# Swapping side chains on an antibody against glutaredoxin

The target is glutaredoxin from Candidatus Lokiarchaeota: MYEDIDFIEEDGKIATNELTVFALSTCGFCRRGLNFLRENEVKFRYVYVDKIDIEKKSKIKESLKKKFNRRVAFPFLVCNDEKAIVGFVKSDWEEICGL

The starting antibody Fv, with VH and VL each numbered sequentially: VH: QVQLPESGPRLVKPSETLSLTCSVSGESISSSRYAYTWIRQHPGKGLEWIGNIYSNGITEYSPSLKTRLTISIDTSKNQFYLRLNSATAADTAVYYCARDNHNGLIVEANEEPETVWGQGTTVTVSS VL: DIVMTQSPLSLPVTPGEPASISCRSSQSQVDDDVTVDYDWYLQKPGQSPQLLIYLDDRRLSGVPDRFSGSGSGTYFTLKISRVEAEDVGVYYCMQDAPGLWTFGQGTKVEIK

Folding the sequences together gives this model.
Amino acid sequence: MYEDIDFIEEDGKIATNELTVFALSTCGFCRRGLNFLRENEVKFRYVYVDKIDIEKKSKIKESLKKKFNRRVAFPFLVCNDEKAIVGFVKSDWEEICGL
Amino acid sequence: QVQLPESGPRLVKPSETLSLTCSVSGESISSSRYAYTWIRQHPGKGLEWIGNIYSNGITEYSPSLKTRLTISIDTSKNQFYLRLNSATAADTAVYYCARDNHNGLIVEANEEPETVWGQGTTVTVSS
Amino acid sequence: DIVMTQSPLSLPVTPGEPASISCRSSQSQVDDDVTVDYDWYLQKPGQSPQLLIYLDDRRLSGVPDRFSGSGSGTYFTLKISRVEAEDVGVYYCMQDAPGLWTFGQGTKVEIK
Repeated sequence: MYEDIDFIEEDGKIATNELTVFALSTCGFCRRGLNFLRENEVKFRYVYVDKIDIEKKSKIKESLKKKFNRRVAFPFLVCNDEKAIVGFVKSDWEEICGL
Repeated sequence: QVQLPESGPRLVKPSETLSLTCSVSGESISSSRYAYTWIRQHPGKGLEWIGNIYSNGITEYSPSLKTRLTISIDTSKNQFYLRLNSATAADTAVYYCARDNHNGLIVEANEEPETVWGQGTTVTVSS
Repeated sequence: DIVMTQSPLSLPVTPGEPASISCRSSQSQVDDDVTVDYDWYLQKPGQSPQLLIYLDDRRLSGVPDRFSGSGSGTYFTLKISRVEAEDVGVYYCMQDAPGLWTFGQGTKVEIK
């Protein structure tokens, strides 16, 4: 599903869950979400889907839509490939991180 | 089974506030997995979305109603509410509450939409 | 403003025959990075609306397989391969966008 994606890895002391953030480089809410994870020392990986080729971007969007039965919007936070949060909502992101 | 009965005054005078309550039974409304929704249906016309609320108090309002509209939630009473100020005859409709996971903020892999509607309540705005 | 236009608005049918309802949005996706979806609802006489099709073409569990959805961009279709008497009611398409739902005006399906 994501095998050909060069995710940016960010280390952190809090690694309870495997977190992947799909984001847009021009999105203020995406930057707020990524900075929230950095400030709280949470381990995660991310990709800016607007910075990869259009075929890979389209495959990511279709894969997320199919897996979660949900329209795609960014930031899209995936937890352990089982749960996702659509959009940056601080209280929900705190909960999924164990904060 | 989950049920969402609507309640409130069935007759509202022009310029007064239309107020409705949706009482949720069979489950707690404290979950971020659901959007809690108000929809109305005008006489002889189709459906119109009013707005959503989530358990954390975030709201989304129809642009056409936003200036008169307040949706609120009380998780301790398992209820959410509609207030529409400055009622006119154009607000006469059947009002439905609903909840669904299709527009929830948290979603789970391979989970199908689950939408539950109330039975609807008619509100008439008239002198 | 987004306008959802259904056609036809009234659809008399003979049981056993196919039926088709179309829905057109006045506006395609506003932002390439945000998706919108189209849902189909049925409101049977005296009942609340019920979801049939979501995410453009996915049939909800328990909905008979004679119902199917299709389309792309601004044009979407609901098909009933063999209409049954229990299929009467008003069908609504809905555009599901972040923070905004827009319903079509409805198509009344009734037996001839």

Every structure and outcome here is a prediction, with no measurement behind it.

## 1. VH Asn103, VH Glu111 and VL Leu55

How does recognition change on swapping VH asparagine 103 to glutamate, VH glutamate 111 to glutamine and VL leucine 55 to glutamine? On the target, the first grazes Arg70 and Arg71, the second hydrogen-bonds to Asn69, and the third rests against Lys65 and Asn69.

Predicted recognition is about the same, so the starting design stays. VH Glu103 forms salt bridges with both arginines and the glutamines make hydrogen bonds, but lost contacts with target Leu24, Val72 and Val89 may offset this.

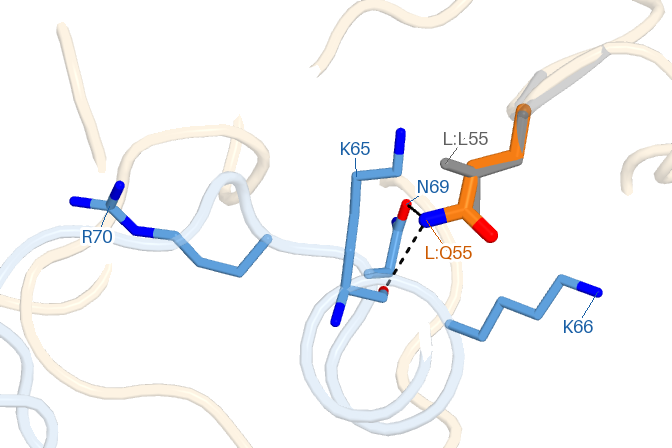
VL leucine 55 to glutamine near target Lys65 and Asn69, with the old binder overlaid on the new pose (old side chain gray, new orange, target blue). Dashes in these pictures mark polar contacts in a single prediction; the text follows the consensus of the predictions, so the two can differ.

## 2. VH Ser32 and VL Leu55

Does binding drop with VH serine 32 to methionine and VL leucine 55 to tyrosine? The serine hydrogen-bonds to target Asp92, while the leucine meets Lys65 and Asn69.

Yes, predicted binding falls sharply. No reliable pose emerges, so crowding by the larger side chains is only a guess.

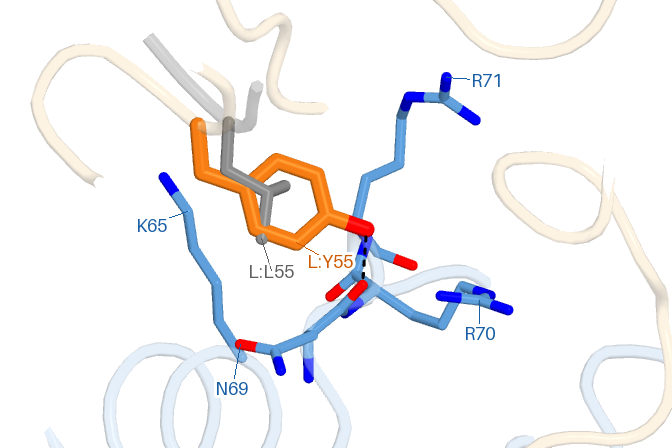
VL leucine 55 to tyrosine near target Lys65 and Asn69.

## 3. VH Asn56 and VH Gly104

Is swapping VH asparagine 56 to serine and VH glycine 104 to threonine bad news? The asparagine brushes target Val89, Ser91 and Asp92, and the glycine backbone bonds to Arg70.

Yes, very bad news for predicted binding. The threonine adds a hydrogen bond to Arg70, but VH Ser56 has no steady partner and VH Ser32 loses Asp92. The loop may need glycine's flexibility.

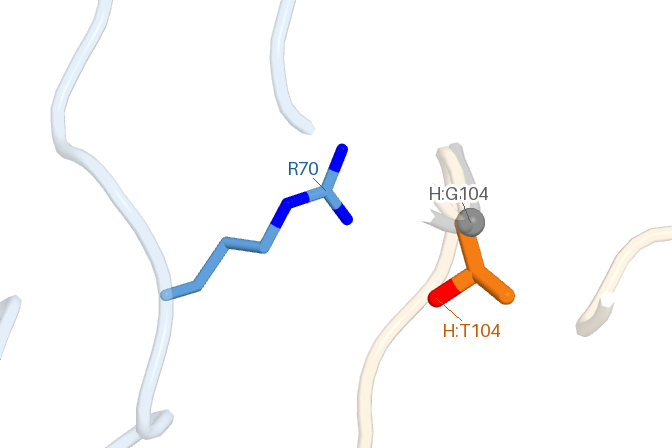
VH glycine 104 to threonine beside target Arg70.

## 4. VH His102, VL Thr35 and VL Leu55

How do VH histidine 102 to serine, VL threonine 35 to leucine and VL leucine 55 to methionine alter recognition? The histidine skims target Asn69 and Arg70, the threonine touches Lys61 and hydrogen-bonds to Val72, and the leucine meets Lys65 and Asn69.

Modelled recognition worsens greatly. Without a trustworthy pose, contacts cannot explain why.

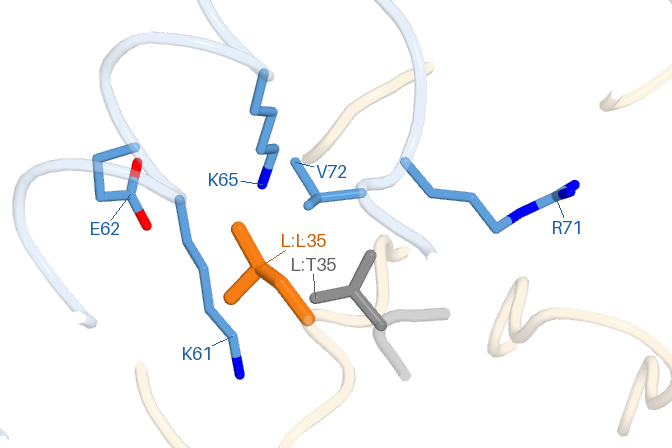
VL threonine 35 to leucine near target Lys61 and Val72.

## 5. VL Thr35

Does binding go down with VL threonine 35 to aspartate? The threonine lies against target Lys61 and makes two hydrogen bonds to the Val72 backbone.

No, predicted binding rises, making this the best design so far. The aspartate forms a salt bridge with Lys61 and touches target Arg71. Negative charge probably suits this basic patch enough to outweigh losing the Val72 bonds and the bridge from VL Asp56 to target Lys65.

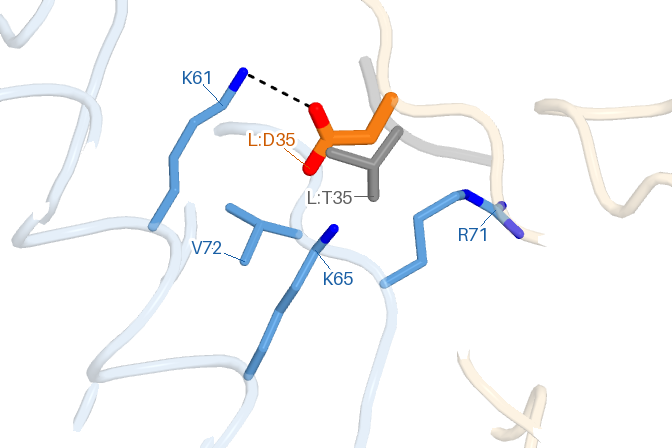
VL threonine 35 to aspartate near target Lys61, Arg71 and Val72.

## 6. VL Arg58

Would VL arginine 58 to lysine hurt? The arginine hydrogen-bonds to target Asn69 and the Lys65 backbone.

It is predicted to neither hurt nor help, and is not kept. Lysine retains only the Asn69 bond, suggesting the other adds little.

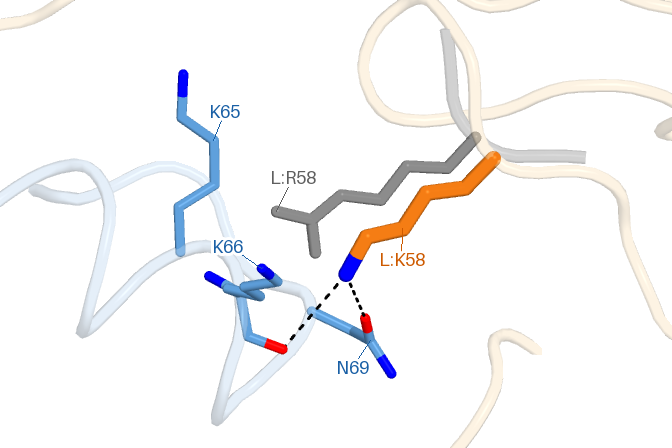
VL arginine 58 to lysine near target Lys65 and Asn69.

## 7. VH Asn110 and VL Asp96

What happens to recognition with VH asparagine 110 to glutamine and VL aspartate 96 to glutamate? The asparagine pairs backbones with target Lys67, and the aspartate forms a salt bridge with Arg71.

Computed recognition is far worse. Each side chain grows by one carbon; the backbone bond survives, but the salt bridge does not. That charge pair may depend on aspartate's shorter reach, though neither swap is tested alone.

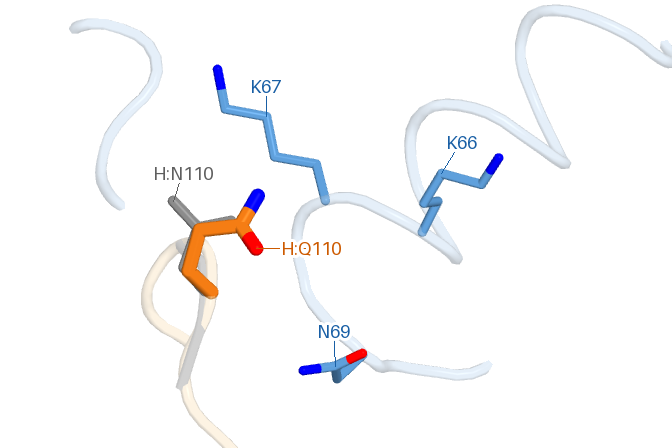
VH asparagine 110 to glutamine near target Lys67.

## 8. VH Asn103, VH Ile106 and VL Leu55

Are VH asparagine 103 to methionine, VH isoleucine 106 to glutamine and VL leucine 55 to glycine bad for binding? The asparagine grazes target Arg70 and Arg71, the isoleucine leans on Lys83 and Asp92, and the leucine touches Asn69.

Yes, this candidate is predicted to be worse. Packing against Asp92 and Asn69 disappears, which may cost more than new polar contacts with target Lys65 and Lys66 return.

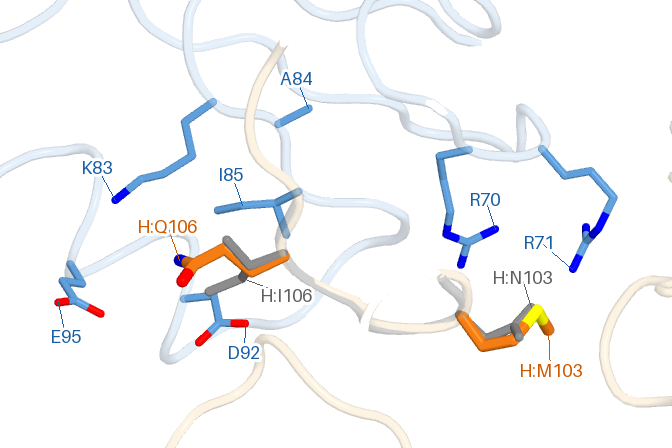
VH isoleucine 106 to glutamine and asparagine 103 to methionine near target Arg70, Lys83 and Asp92.

## 9. VH Val107, VH Glu108 and VL Leu55

Do VH valine 107 to threonine, VH glutamate 108 to glutamine and VL leucine 55 to arginine spell trouble? The valine nestles against target Phe68, Arg70 and Ala84, the glutamate skims residues including Lys67 and Lys83, and the leucine meets Asn69.

Yes, predicted binding is much poorer, with no dependable pose. Making the antibody more positive may be unfavorable against so basic a surface.

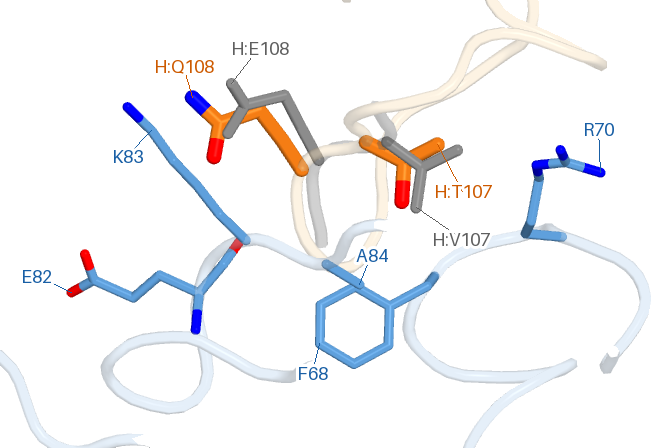
VH valine 107 to threonine and glutamate 108 to glutamine near target Phe68 and Lys83.

## 10. VH Ile106 and VH Val107

How does recognition respond to VH isoleucine 106 to valine and VH valine 107 to alanine? The first contacts target Lys83 and Asp92, the second Phe68, Arg70 and Ala84.

Predicted recognition improves, and both swaps join the best design so far. Most packing and the backbone pairing with Ala84 persist, while VH Val106 gains a backbone hydrogen bond to Arg70. Smaller nonpolar side chains may let the loop settle more snugly.

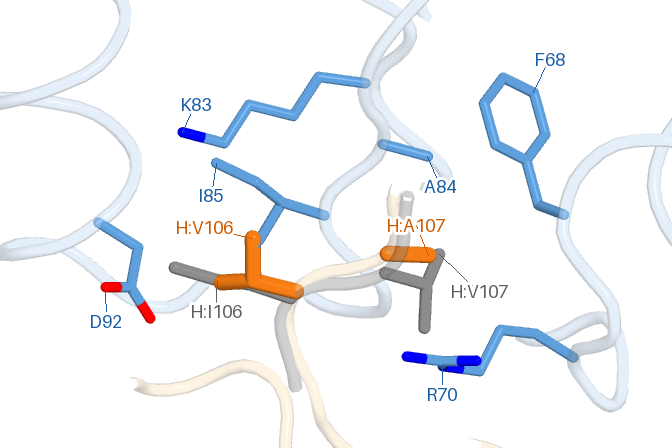
VH isoleucine 106 to valine and valine 107 to alanine near target Phe68, Arg70 and Lys83.

## 11. VL Asp32 and VL Ala97

Does binding weaken with VL aspartate 32 to proline and VL alanine 97 to tyrosine? The aspartate has a salt bridge to target Lys57 and backbone bonds to Lys57 and Lys61; the alanine hardly reaches Arg71.

No, computed binding stays level, and neither swap is kept. Both new residues make only faint contact. A new bond from VH Asn56 to target Asp92 may compensate.

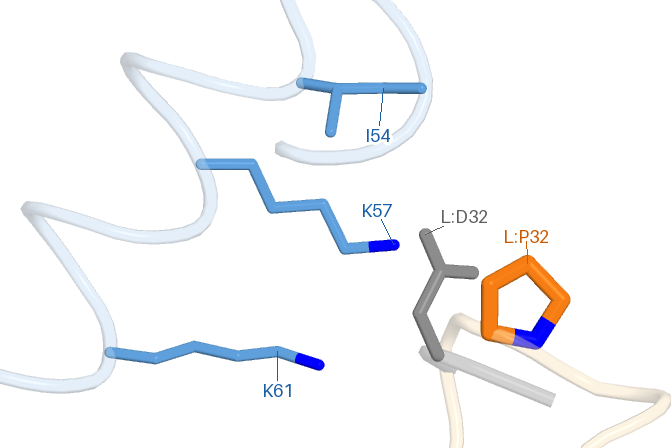
VL aspartate 32 to proline near target Lys57 and Lys61.

## 12. VL Asp56

Is VL aspartate 56 to asparagine bad news? In the best design so far, this aspartate has regained its salt bridge to target Lys65.

The prediction is neither good nor bad, so aspartate stays. Neutral asparagine only brushes Lys65, suggesting the bridge is dispensable.

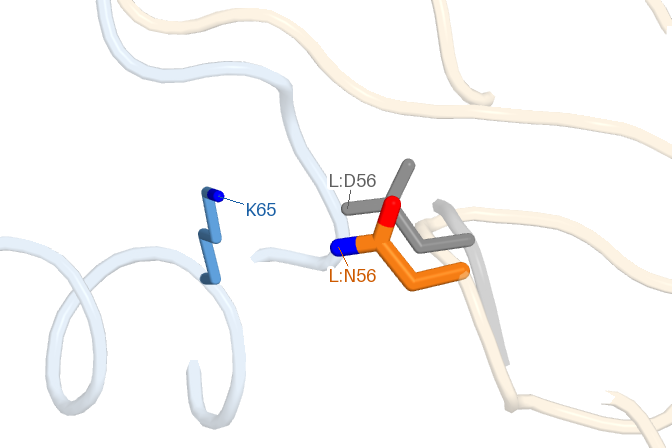
VL aspartate 56 to asparagine beside target Lys65.

## 13. VL Asp32 and VL Pro98

How is recognition affected by VL aspartate 32 to proline with VL proline 98 to alanine? The aspartate engages target Lys57 and Lys61, and VL Pro98 rests on Arg71.

Modelled recognition is essentially unchanged, and the candidate is set aside. VL Pro32 keeps the backbone bonds without the salt bridge, and VL Ala98 has no steady contact. Neither lost interaction seems essential.

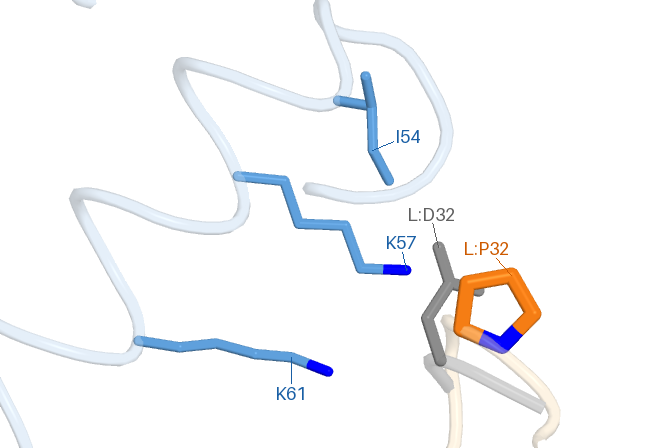
VL aspartate 32 to proline near target Ile54, Lys57 and Lys61.

## 14. VL Asp33 and VL Leu55

Does binding fall with VL aspartate 33 to asparagine and VL leucine 55 to serine? The aspartate touches target Leu24 and pairs with Lys57, while the leucine now spans Asn69, Arg70 and Arg71.

Yes, predicted binding falls. The Lys57 salt bridge becomes a hydrogen bond, and serine gives up most of the packing. Either loss could be responsible, as could rearranged hydrogen bonds around Asn69.

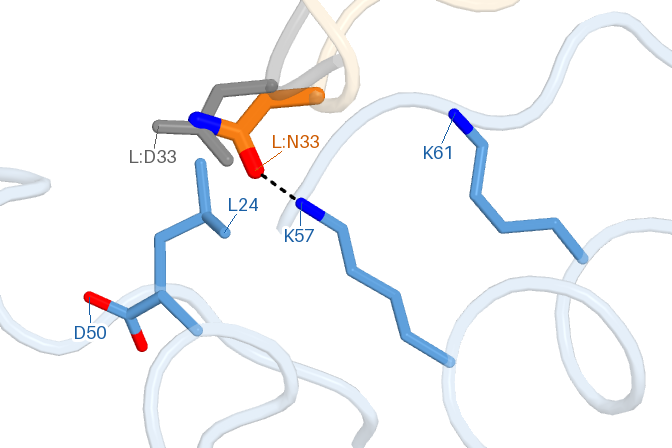
VL aspartate 33 to asparagine near target Leu24 and Lys57.

## 15. VH Ser55

Would VH serine 55 to histidine be unwelcome? The serine has no consistent target contact.

Yes, expected binding is worse. Histidine gains a hydrogen bond to target Asp92, so the contacts do not explain the decline.

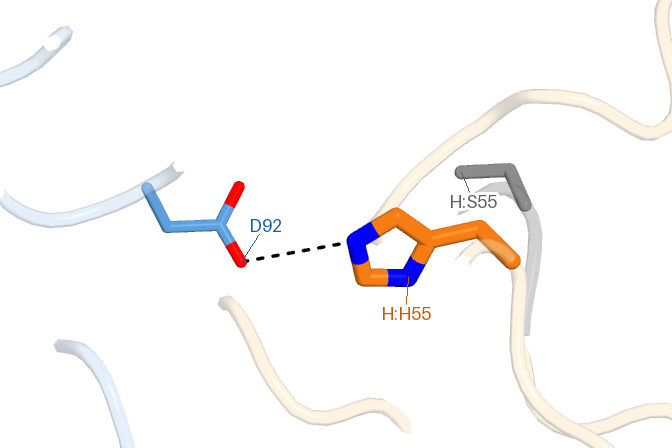
VH serine 55 to histidine beside target Asp92.

## 16. VH Asn101, VH Pro113 and VL Asp37

What do VH asparagine 101 to glutamine, VH proline 113 to valine and VL aspartate 37 to tyrosine do to recognition? The asparagine backbone bonds to target Arg70, the proline grazes Asn69, and the aspartate pairs with Lys65.

Predicted recognition improves, and all three carry forward. Glutamine keeps the Arg70 bond, valine presses against Asn69, and tyrosine lies against target Arg71 while hydrogen-bonding to the Val72 backbone. VL Asp57 takes over the Lys65 salt bridge. Together, the swaps probably add packing without sacrificing charge pairing.

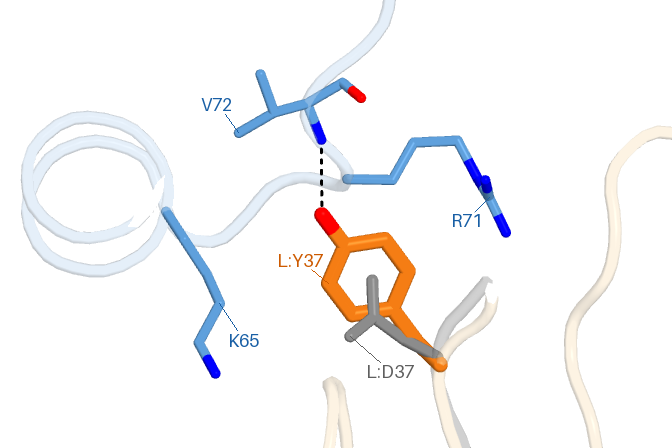
VL aspartate 37 to tyrosine near target Lys65, Arg71 and Val72.

## 17. VH Glu111, VL Leu55 and VL Pro98

Does binding decline with VH glutamate 111 to leucine, VL leucine 55 to glutamine and VL proline 98 to aspartate? The glutamate backbone bonds to target Asn69, the leucine covers Lys65 and Asn69 through Arg71, and the proline touches Arg71.

Yes, predicted binding declines steeply. VH Leu111 loses steady contact, VL Gln55 trades packing for hydrogen bonds, and VL Asp98 scarcely reaches Arg71. Contacts with target Asp92 also vanish. Candidate 1 tolerates the same glutamine, so the accompanying swaps or altered surroundings probably matter.

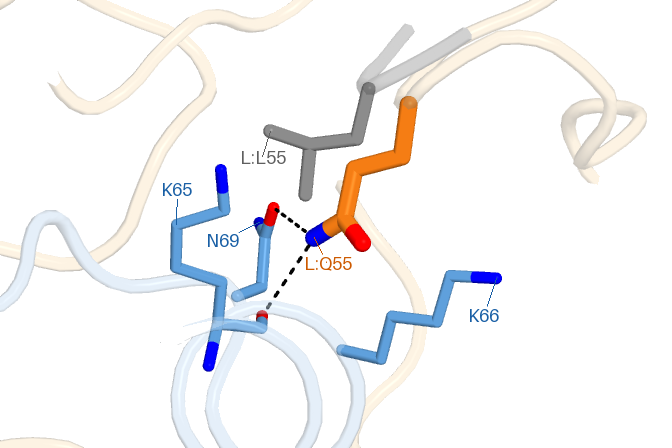
VL leucine 55 to glutamine near target Lys65 and Asn69, with the old binder overlaid on the new pose.

## What this target wants

Candidate 16 is the best overall, predicted to bind far better than the start: VH: QVQLPESGPRLVKPSETLSLTCSVSGESISSSRYAYTWIRQHPGKGLEWIGNIYSNGITEYSPSLKTRLTISIDTSKNQFYLRLNSATAADTAVYYCARDQHNGLVAEANEEVETVWGQGTTVTVSS VL: DIVMTQSPLSLPVTPGEPASISCRSSQSQVDDDVDVYYDWYLQKPGQSPQLLIYLDDRRLSGVPDRFSGSGSGTYFTLKISRVEAEDVGVYYCMQDAPGLWTFGQGTKVEIK

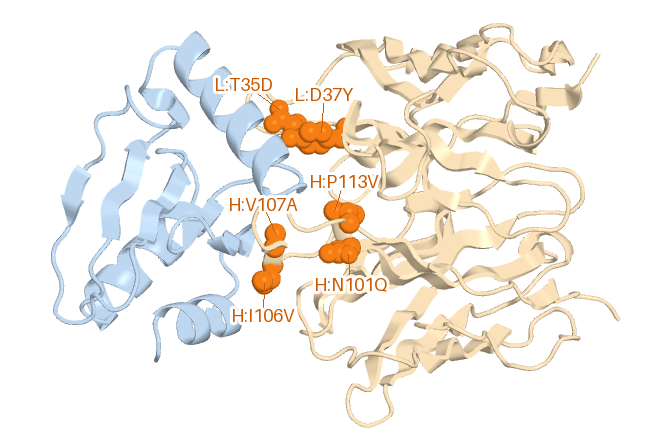
The final complex, with the target pale blue, the binder pale orange and changed side chains as orange spheres.

The predictions favor a VH loop whose backbone, from positions 101 to 111, hydrogen-bonds to target Lys67, Asn69, Arg70, Glu82, Ala84 and Val86. Compact nonpolar side chains suit this region, as in VH Val106, Ala107 and nearby Val113.

On VL, they favor aspartates at 33, 35, 57 and 96, facing target Lys57, Lys61, Lys65 and Arg71 respectively, with VL Tyr37 and Leu55 supplying packing. Only VL Asp35 shows its benefit in isolation, and the charges at VL 32 and 56 appear optional.

The predictions argue against histidine at VH 55. More tentatively, because these swaps come in groups, they discourage enlarging VH Gly104, lengthening VL Asp96, neutralizing VL Asp33 or replacing VL Leu55. An extra hydrogen bond alone is no assurance of better predicted binding.